The binder covers a broad surface of the NFACT RNA-binding domain-containing protein from Chlorovirus: an exposed strand edge, several polar loops, and a largely hydrophobic patch where a helix lies beside the N-terminal strand. It is an 81-residue minibinder that meets this surface with two strands and two helices.

Target sequence: MKTINFNGYTIVAGQNARENDMLTLQSSGNDMWFHVENIPGSHVILKDAVEVTKDVINYAAFIAASMSKGKGNVNVIYTNIYNVEKRKFSKPGEVFVESYQHVSINLK

Starting binder: SDPNADYSIDENGRARVADDPPSATEAERERFYRDADERMDFLIRILNAAAAKGLSLPQILAVLLRELPKFRAEMEAKARQ

The predicted pose of the binder on its target:
């Protein structure tokens, strides 16, 4: 698991399917989950996302986009961790999400 | 219209999300995570340098946007060898 501490915020990214599952199951409270839409990528958690600014959201989304196979304009979805579900018998790293928002990241 | 047939919406309207290519072999999954790990290490190096210089978040994003494509191109060239 990789951890980034920036400006008082902690961002954690899974480095494999098992770590991505651990992040989903062990995250709680006000943690915010990020992942690229419709393409493979790592699960990225912004810890304790209380009253975060748009710049912080864009930063976490950029990390998620950069961890993916995405190129150019990449859509990133994000939501509170409570809206991320790991189902019984799901494949490692597979989750289901609802009530998510979008942010577009241009990776050039 | 995008041919991402491996992505779906379930019976409750939730989007399915997977962290690797849906049809990947085990070796392809391991390579995917290895490549992702290298990108994360690169990002951490840039972020640590930026924090030491006291850069603002917009300034850091500008550096990352400029440097990440160069790093990804280098990794892709290395993989072709």
């Amino acid at each position: 698991m990789k951890t980034i501490n920036f400006n008082g915020y902690t961002i954690v990214a899974g480095q494999n399917a098992r770590e991505n599952d651990m992040l989903t199951l062990q995250s709680s409270g006000n943690d915010m989950w990020f992942h690229v839409e419709n393409i493979p990528g790592s699960h990225v958690i912004l810890k304790d996302a209380v009253e975060v600014t748009k710049d912080v959201i864009n930063y976490a989304a950029f990390i998620a986009a950069s961890m993916s196979k995405g190129k150019g304009n990449v859509n990133v979805i994000y939501t509170n961790i409570y809206n991320v579900e790991k189902r019984k018998f799901s494949k490692p790293g597979e989750v289901f999400v609802e009530s998510y928002q979008h942010v577009s990241i241009n990776l050039k | 219209s995008d041919p991402n047939a491996d992505y779906s919406i379930d019976e409750n309207g939730r989007a399915r999300v997977a962290d690797d290519p849906p049809s990947a072999t085990e070796a392809e999954r391991e390579r995917f995570y290895r490549d992702a790990d290298e990108r994360m290490d690169f990002l951490i190096r840039i972020l640590n340098a930026a924090a030491a210089k006291g850069l603002s978040l917009p300034q850091i994003l500008a550096v990352l946007l400029r440097e990440l494509p160069k790093f990804r191109a280098e990794m892709e060239a290395k993989a072709r060898q």

All structures and binding effects described here are computed, so however reasonable they look, none is a measurement. Each trial makes replacements in the baseline, the best binder so far. Replaced residues belong to the binder, and the partners they contact belong to the target.

## Trial 1: Positions 10 and 18

Asp10Met replaces a residue that forms a salt bridge with target Arg87 and rests on Phe96, while Ala18Asn alters one with only glancing contacts. Predicted binding is about the same. Neither new side chain engages much, which suggests that the salt bridge is dispensable.

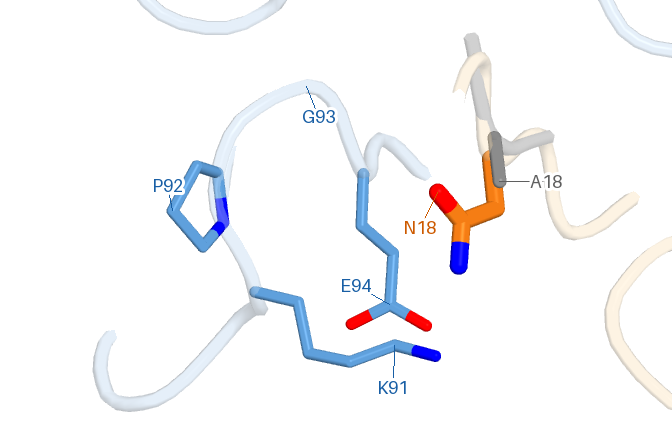
Ala18Asn beside target Lys91, Pro92, Gly93 and Glu94, with the old side chain gray, the new one orange and the target's residues blue. In every panel, a dashed line is a polar contact in that particular model; the description keeps to bonds found in a majority of the models.

## Trial 2: Positions 44, 57 and 65

Ile44His, Leu57Ala and Leu65Phe change three helical residues. Ile44 touches target Ile4, Leu57 sits among Phe6, Asp55, Val56 and Tyr59, and Leu65 meets Phe62. Predicted binding is weaker. The variant cannot be placed reliably on the target, so contacts cannot explain the loss.

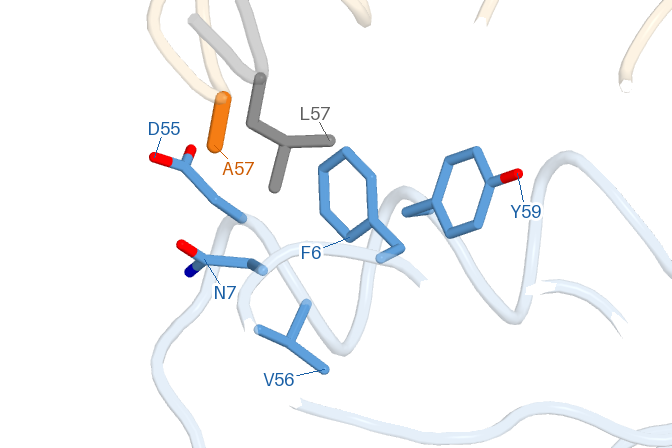
Leu57Ala with target Phe6, Asp55, Val56 and Tyr59.

## Trial 3: Positions 37 and 47

Asp37Ser and Leu47His lie in the first helix. Asp37 pairs with target Lys2 and hydrogen-bonds to Gln15, while Leu47 rests against Ile4 and Tyr59. The result is a large predicted gain, and both replacements enter the baseline. Ser37 keeps the Gln15 bond, and His47 lies against Phe6 and Tyr59, hydrogen-bonding to the latter. A polar ring plausibly suits these aromatics, though neither replacement is tested alone.

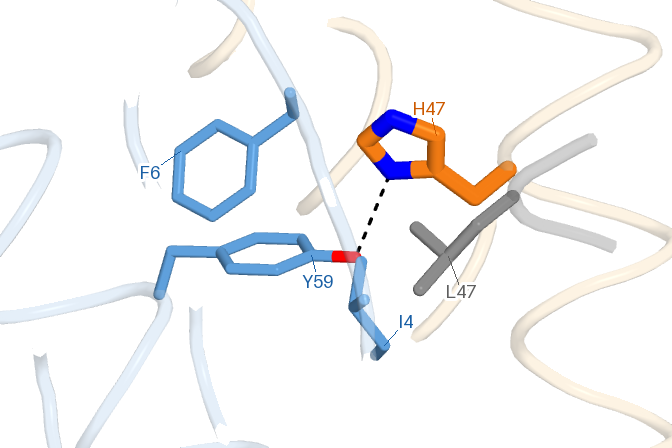
Leu47His with target Ile4, Phe6 and Tyr59.

## Trial 4: Positions 6, 15 and 20

Asp6Val and Asp20Val replace loop residues with little target contact. Ala15Leu enlarges a strand residue that touches target Tyr100 and pairs with the Val97 backbone. By the score, the variant is level with the baseline. Val6 reaches Asn38, Ile39 and Pro40, and Leu15 leans on Val97, but binder Arg14 and Val17 lose some packing, possibly offsetting this.

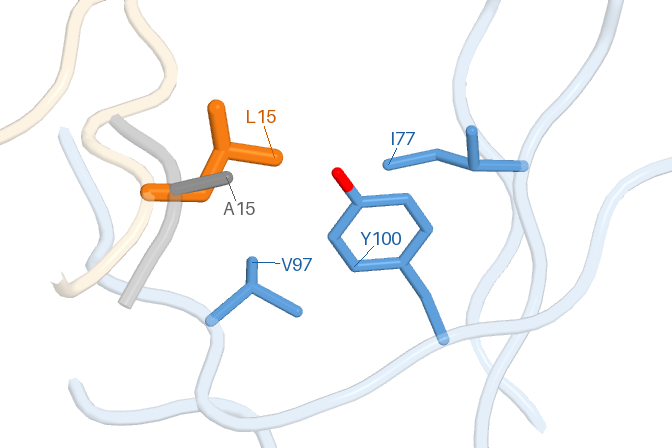
Ala15Leu with target Ile77, Val97 and Tyr100.

## Trial 5: Positions 57 and 61

Leu57Ala and Leu61Ser shorten two second-helix leucines that together cover target Phe6, Tyr59, Phe62 and their neighbours. Predicted binding is much weaker. Ala57 retains only Phe6, and Ser61 hardly reaches the target. Lost hydrophobic burial is the likely cause.

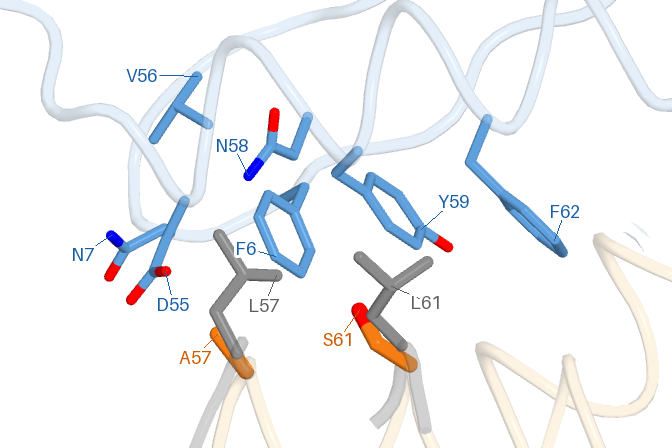
Leu57Ala and Leu61Ser with target Phe6, Val56, Tyr59 and Phe62.

## Trial 6: Positions 6 and 65

Asp6Val, at a position with no stable partner, accompanies Leu65Gln, where leucine touches target Phe62. Predicted binding changes little. Val6 meets Ile39 and Pro40, and Gln65 still lies on Phe62, so that contact apparently tolerates a polar side chain.

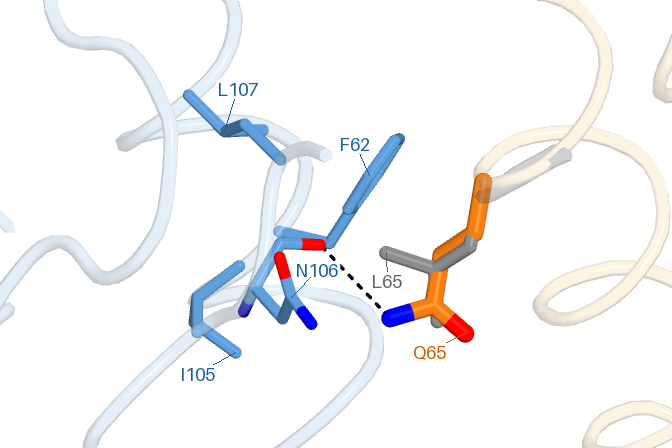
Leu65Gln with target Phe62, Asn106 and Leu107.

## Trial 7: Positions 6, 18 and 65

Asp6Val and Leu65Gln return with Ala18Leu, whose alanine only brushes target Glu94 and nearby residues. There is no clear predicted gain or loss. Leu18 settles against Glu94, but a charged partner probably offers leucine little useful burial.

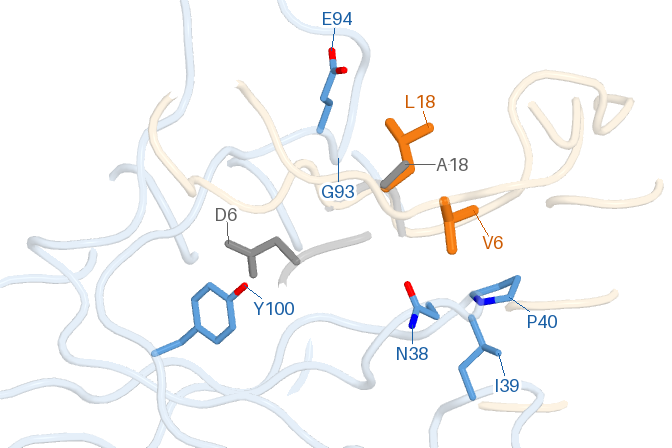
Ala18Leu and Asp6Val with target Ile39, Pro40 and Glu94.

## Trial 8: Positions 15 and 41

Ala15Leu, beside target Val97 and Tyr100, is paired with Asp41Ile, whose aspartate forms a salt bridge with Lys2. The variant scores about the same as the baseline. Leu15 keeps the alanine's contacts and Ile41 rests on Lys2, so packing may be able to stand in for this charge pair.

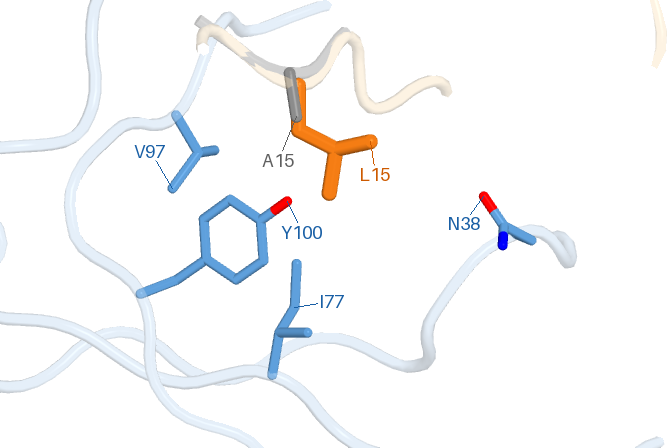
Ala15Leu with target Asn38, Ile77, Val97 and Tyr100.

## Trial 9: Positions 33, 39 and 65

Tyr33Phe and Arg39Asn join Leu65Gln. Tyr33 lies on target Gln15 and Asn16 and hydrogen-bonds to Asn20, while Arg39 bonds to the backbone of Ser66 and Ser68. The set is predicted to diminish binding. Phe33 loses the Asn20 bond, Asn39 holds only Ser66, and Gln65 stays on Phe62. Since Gln65 is tolerated elsewhere, the loss probably comes from position 33, position 39 or both.

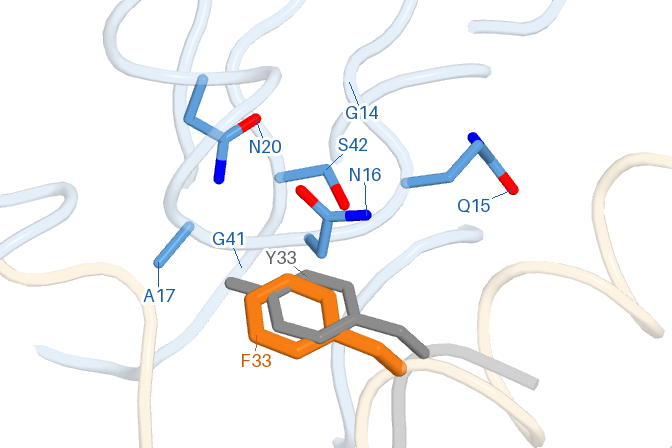
Tyr33Phe with target Gln15, Asn16 and Asn20.

## Trial 10: Positions 19 and 39

Asp19Thr changes a loop residue bonded to target Asn20 and Gly41, and Arg39Tyr replaces the arginine reaching Ser66 and Ser68. The variant is inferior by the score. Thr19 preserves both bonds but loses contact with His35, while Tyr39 merely grazes the target. This again suggests that arginine's long, flexible donor group suits the backbone there, although Thr19 may share the cost.

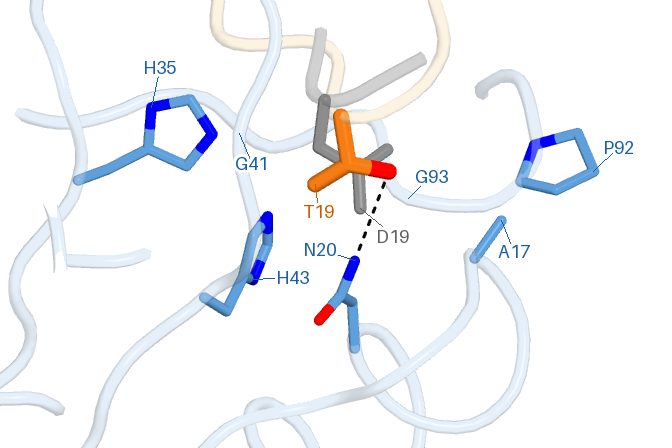
Asp19Thr with target Asn20, His35, Gly41, His43 and Gly93.

## Trial 11: Positions 36, 65 and 72

Ala36Leu, Leu65Gln and Arg72Leu alter residues contacting target Met67, Phe62, and the backbone of Ser68 and Gly70, respectively. Predicted binding holds steady. Leu36 touches Met67 and Ser68, Gln65 keeps Phe62, and Leu72 has no lasting partner. The Arg72 bonds seem either minor or compensated, perhaps by a new salt bridge from binder Asp35 to target Lys69.

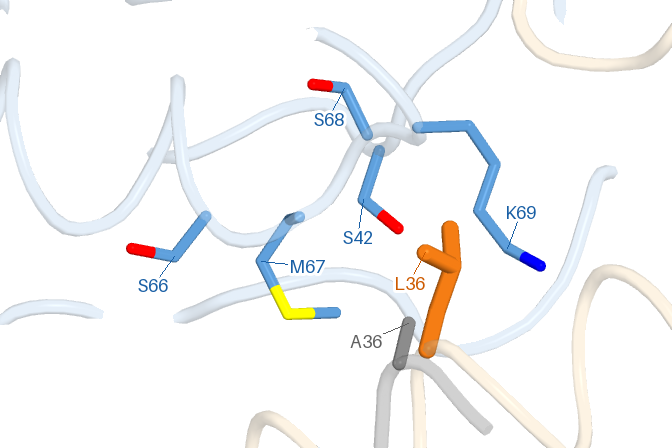
Ala36Leu with target Met67, Ser68 and Lys69.

## Trial 12: Positions 57 and 60

Leu57Glu replaces the leucine among target Phe6, Asp55, Val56 and Tyr59, and Ile60Ala trims a residue that only skims Tyr59. A large predicted loss follows. Glu57 keeps Phe6 and bonds to the Asn7 backbone, but leaves the other three partners. A carboxylate is probably ill suited to a hydrophobic site bordered by acidic Asp55.

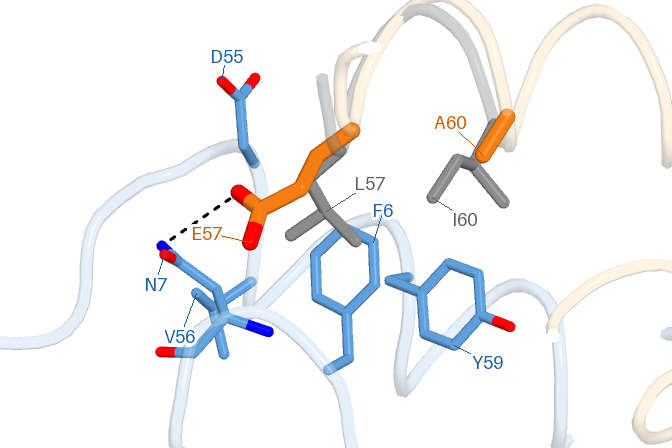
Leu57Glu and Ile60Ala with target Phe6, Asn7, Asp55 and Tyr59.

## Trial 13: Positions 21 and 47

Pro21Leu changes the proline on target Pro40, and His47Arg changes the histidine on Phe6 and Tyr59. Predicted binding weakens. Leu21 still meets Pro40, but Arg47 touches only Phe6, and binder Leu61 also parts from Tyr59. Uncovering that tyrosine is a likely cause, though losing proline's rigidity may contribute.

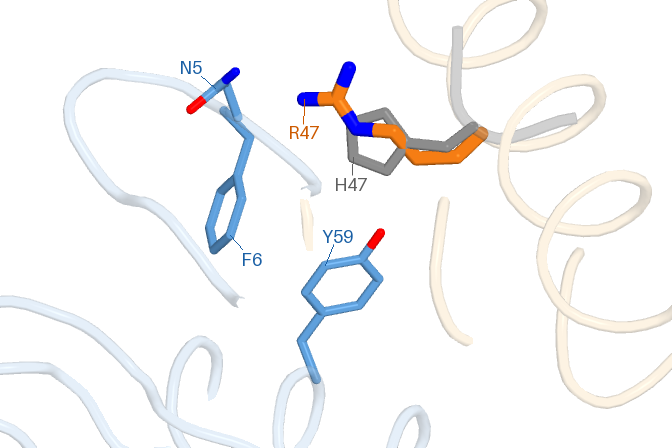
His47Arg with target Asn5, Phe6 and Tyr59.

## Trial 14: Positions 16 and 40

Arg16Met replaces an arginine that rests on target Phe96 and pairs with Glu94. Met40Trp enlarges a residue touching Lys2, Ile4, Ala13 and Met67. The score is essentially unchanged. Met16 keeps the packing without the salt bridge, and Trp40 also reaches Thr3 and Ile63. Both may be neutral, or their effects may cancel.

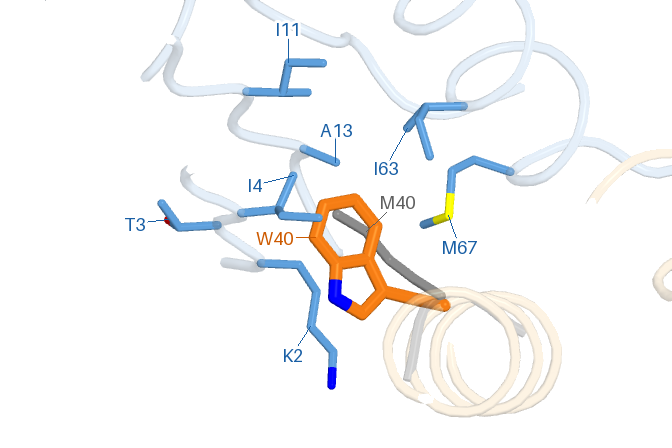
Met40Trp with target Lys2, Ile4, Ala13, Ile63 and Met67.

## Trial 15: Positions 36 and 43

Ala36Glu and Leu43Phe enlarge first-helix residues facing target Met67 and Phe62, respectively. The pair is predicted to diminish binding sharply. Glu36 hydrogen-bonds to Ser42 and Phe43 spreads across the hydrophobic patch, yet binder Phe32 loses packing and binder Tyr33 trades its Asn20 bond for one to Ala17. Crowding or burial of the new charge could outweigh the added contacts.

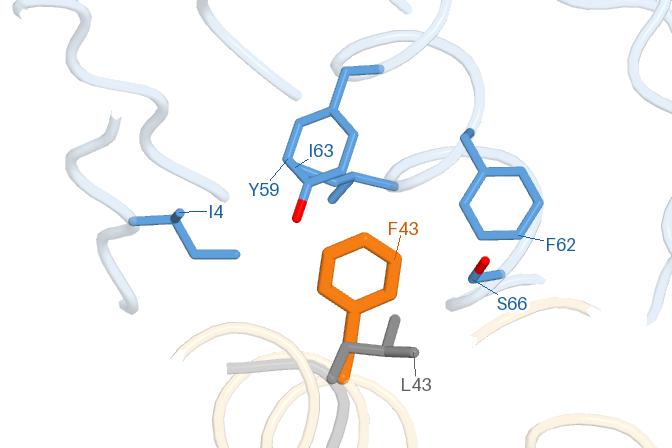
Leu43Phe with target Ile4, Tyr59, Phe62, Ile63 and Ser66.

## Trial 16: Positions 6, 20 and 65

Asp6Val and Asp20Val remove two largely unengaged loop charges, and Leu65Gln changes the contact with target Phe62. Predicted binding is stronger, and all three join the baseline. Val6 covers Asn38, Ile39 and Pro40, Gln65 keeps Phe62, and Val20 only brushes Pro40. Nearby, binder Asp19 gains a backbone bond to Gly93 and binder Pro22 meets Lys91.

Only Asp20Val separates this variant from trial 6, so it may help by settling the loop. Both valines also appear in trial 4 without a gain, however, so the benefit seems to depend on the combination.

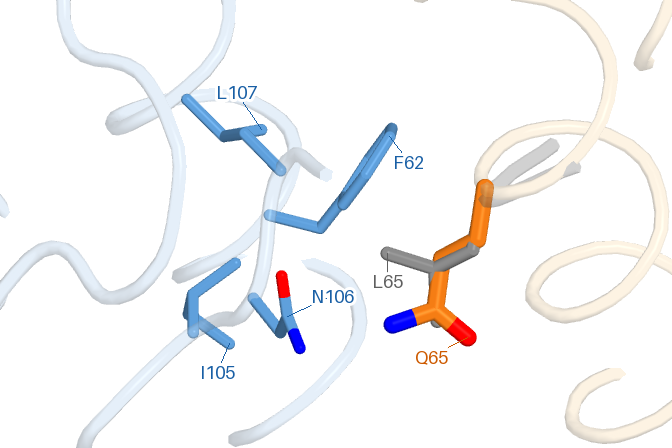
Leu65Gln with target Phe62, Ile105 and Leu107.

## Trial 17: Positions 15, 47 and 57

Ala15Leu, beside target Tyr100, comes with His47Val and Leu57Ile, whose original residues both touch Phe6 and Tyr59. The outcome is a predicted loss. Leu15 and Ile57 keep their partners, and Ile57 adds Tyr9, whereas Val47 gives up both packing and hydrogen bonding with Tyr59. As in trial 13, replacing the histidine is the likeliest cause.

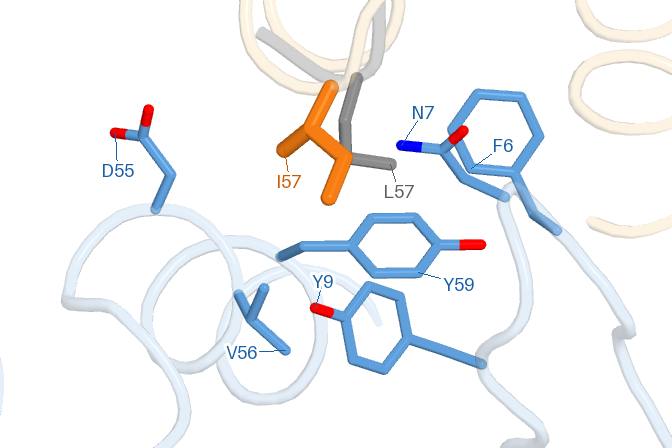
Leu57Ile with target Phe6, Tyr9, Val56 and Tyr59.

## Trial 18: Positions 21 and 68

Pro21Ser replaces the proline on target Pro40, and Leu68Lys replaces a leucine on Phe62 and Ser66. By the score, this is inferior to the baseline. Ser21 makes no stable contact, Lys68 keeps only Ser66, and binder Leu43 also leaves Phe62. Lost nonpolar packing at either site could account for the result.

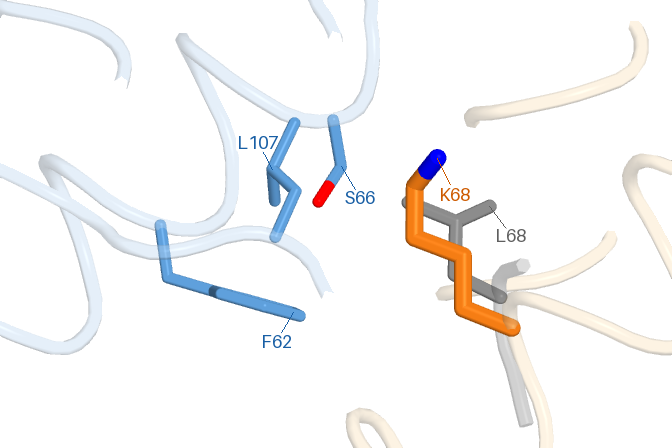
Leu68Lys with target Phe62, Ser66 and Leu107.

## What the target asks of a binder

The best design is that of trial 16, carrying Asp6Val, Asp20Val, Asp37Ser, Leu47His and Leu65Gln. Its predicted binding is much stronger than that of the start, and its interface is modelled with confidence.

Final binder: SDPNAVYSIDENGRARVADVPPSATEAERERFYRDASERMDFLIRIHNAAAAKGLSLPQILAVLQRELPKFRAEMEAKARQ

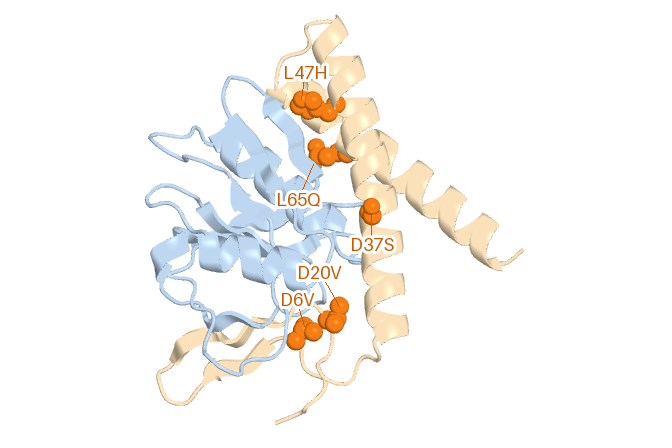
The final complex, with the target pale blue, the binder pale orange and the side chains that differ from the start as orange spheres.

Above all, the predictions favor covering target Phe6, Tyr59 and Phe62. On the binder, that means leucine-sized hydrophobic residues at 57, 61 and probably 68, and a histidine at 47 that both packs and hydrogen-bonds. Around this core they favor binder Tyr33, Ser37 and Arg39 for polar contacts, Pro21 against target Pro40, and valines at 6 and 20 together with Gln65. Binder residues 15 and 17 pair with the target's strand edge through the backbone, and a larger side chain at 15 brings no evident benefit.

The salt bridges from binder positions 10, 16 and 41 appear replaceable. The predictions disfavor small or charged residues over the aromatic patch, losing the hydrogen bond to target Tyr59, and combining charge at binder position 36 with bulk at 43. Because every trial makes several replacements, these preferences for single positions remain inferences.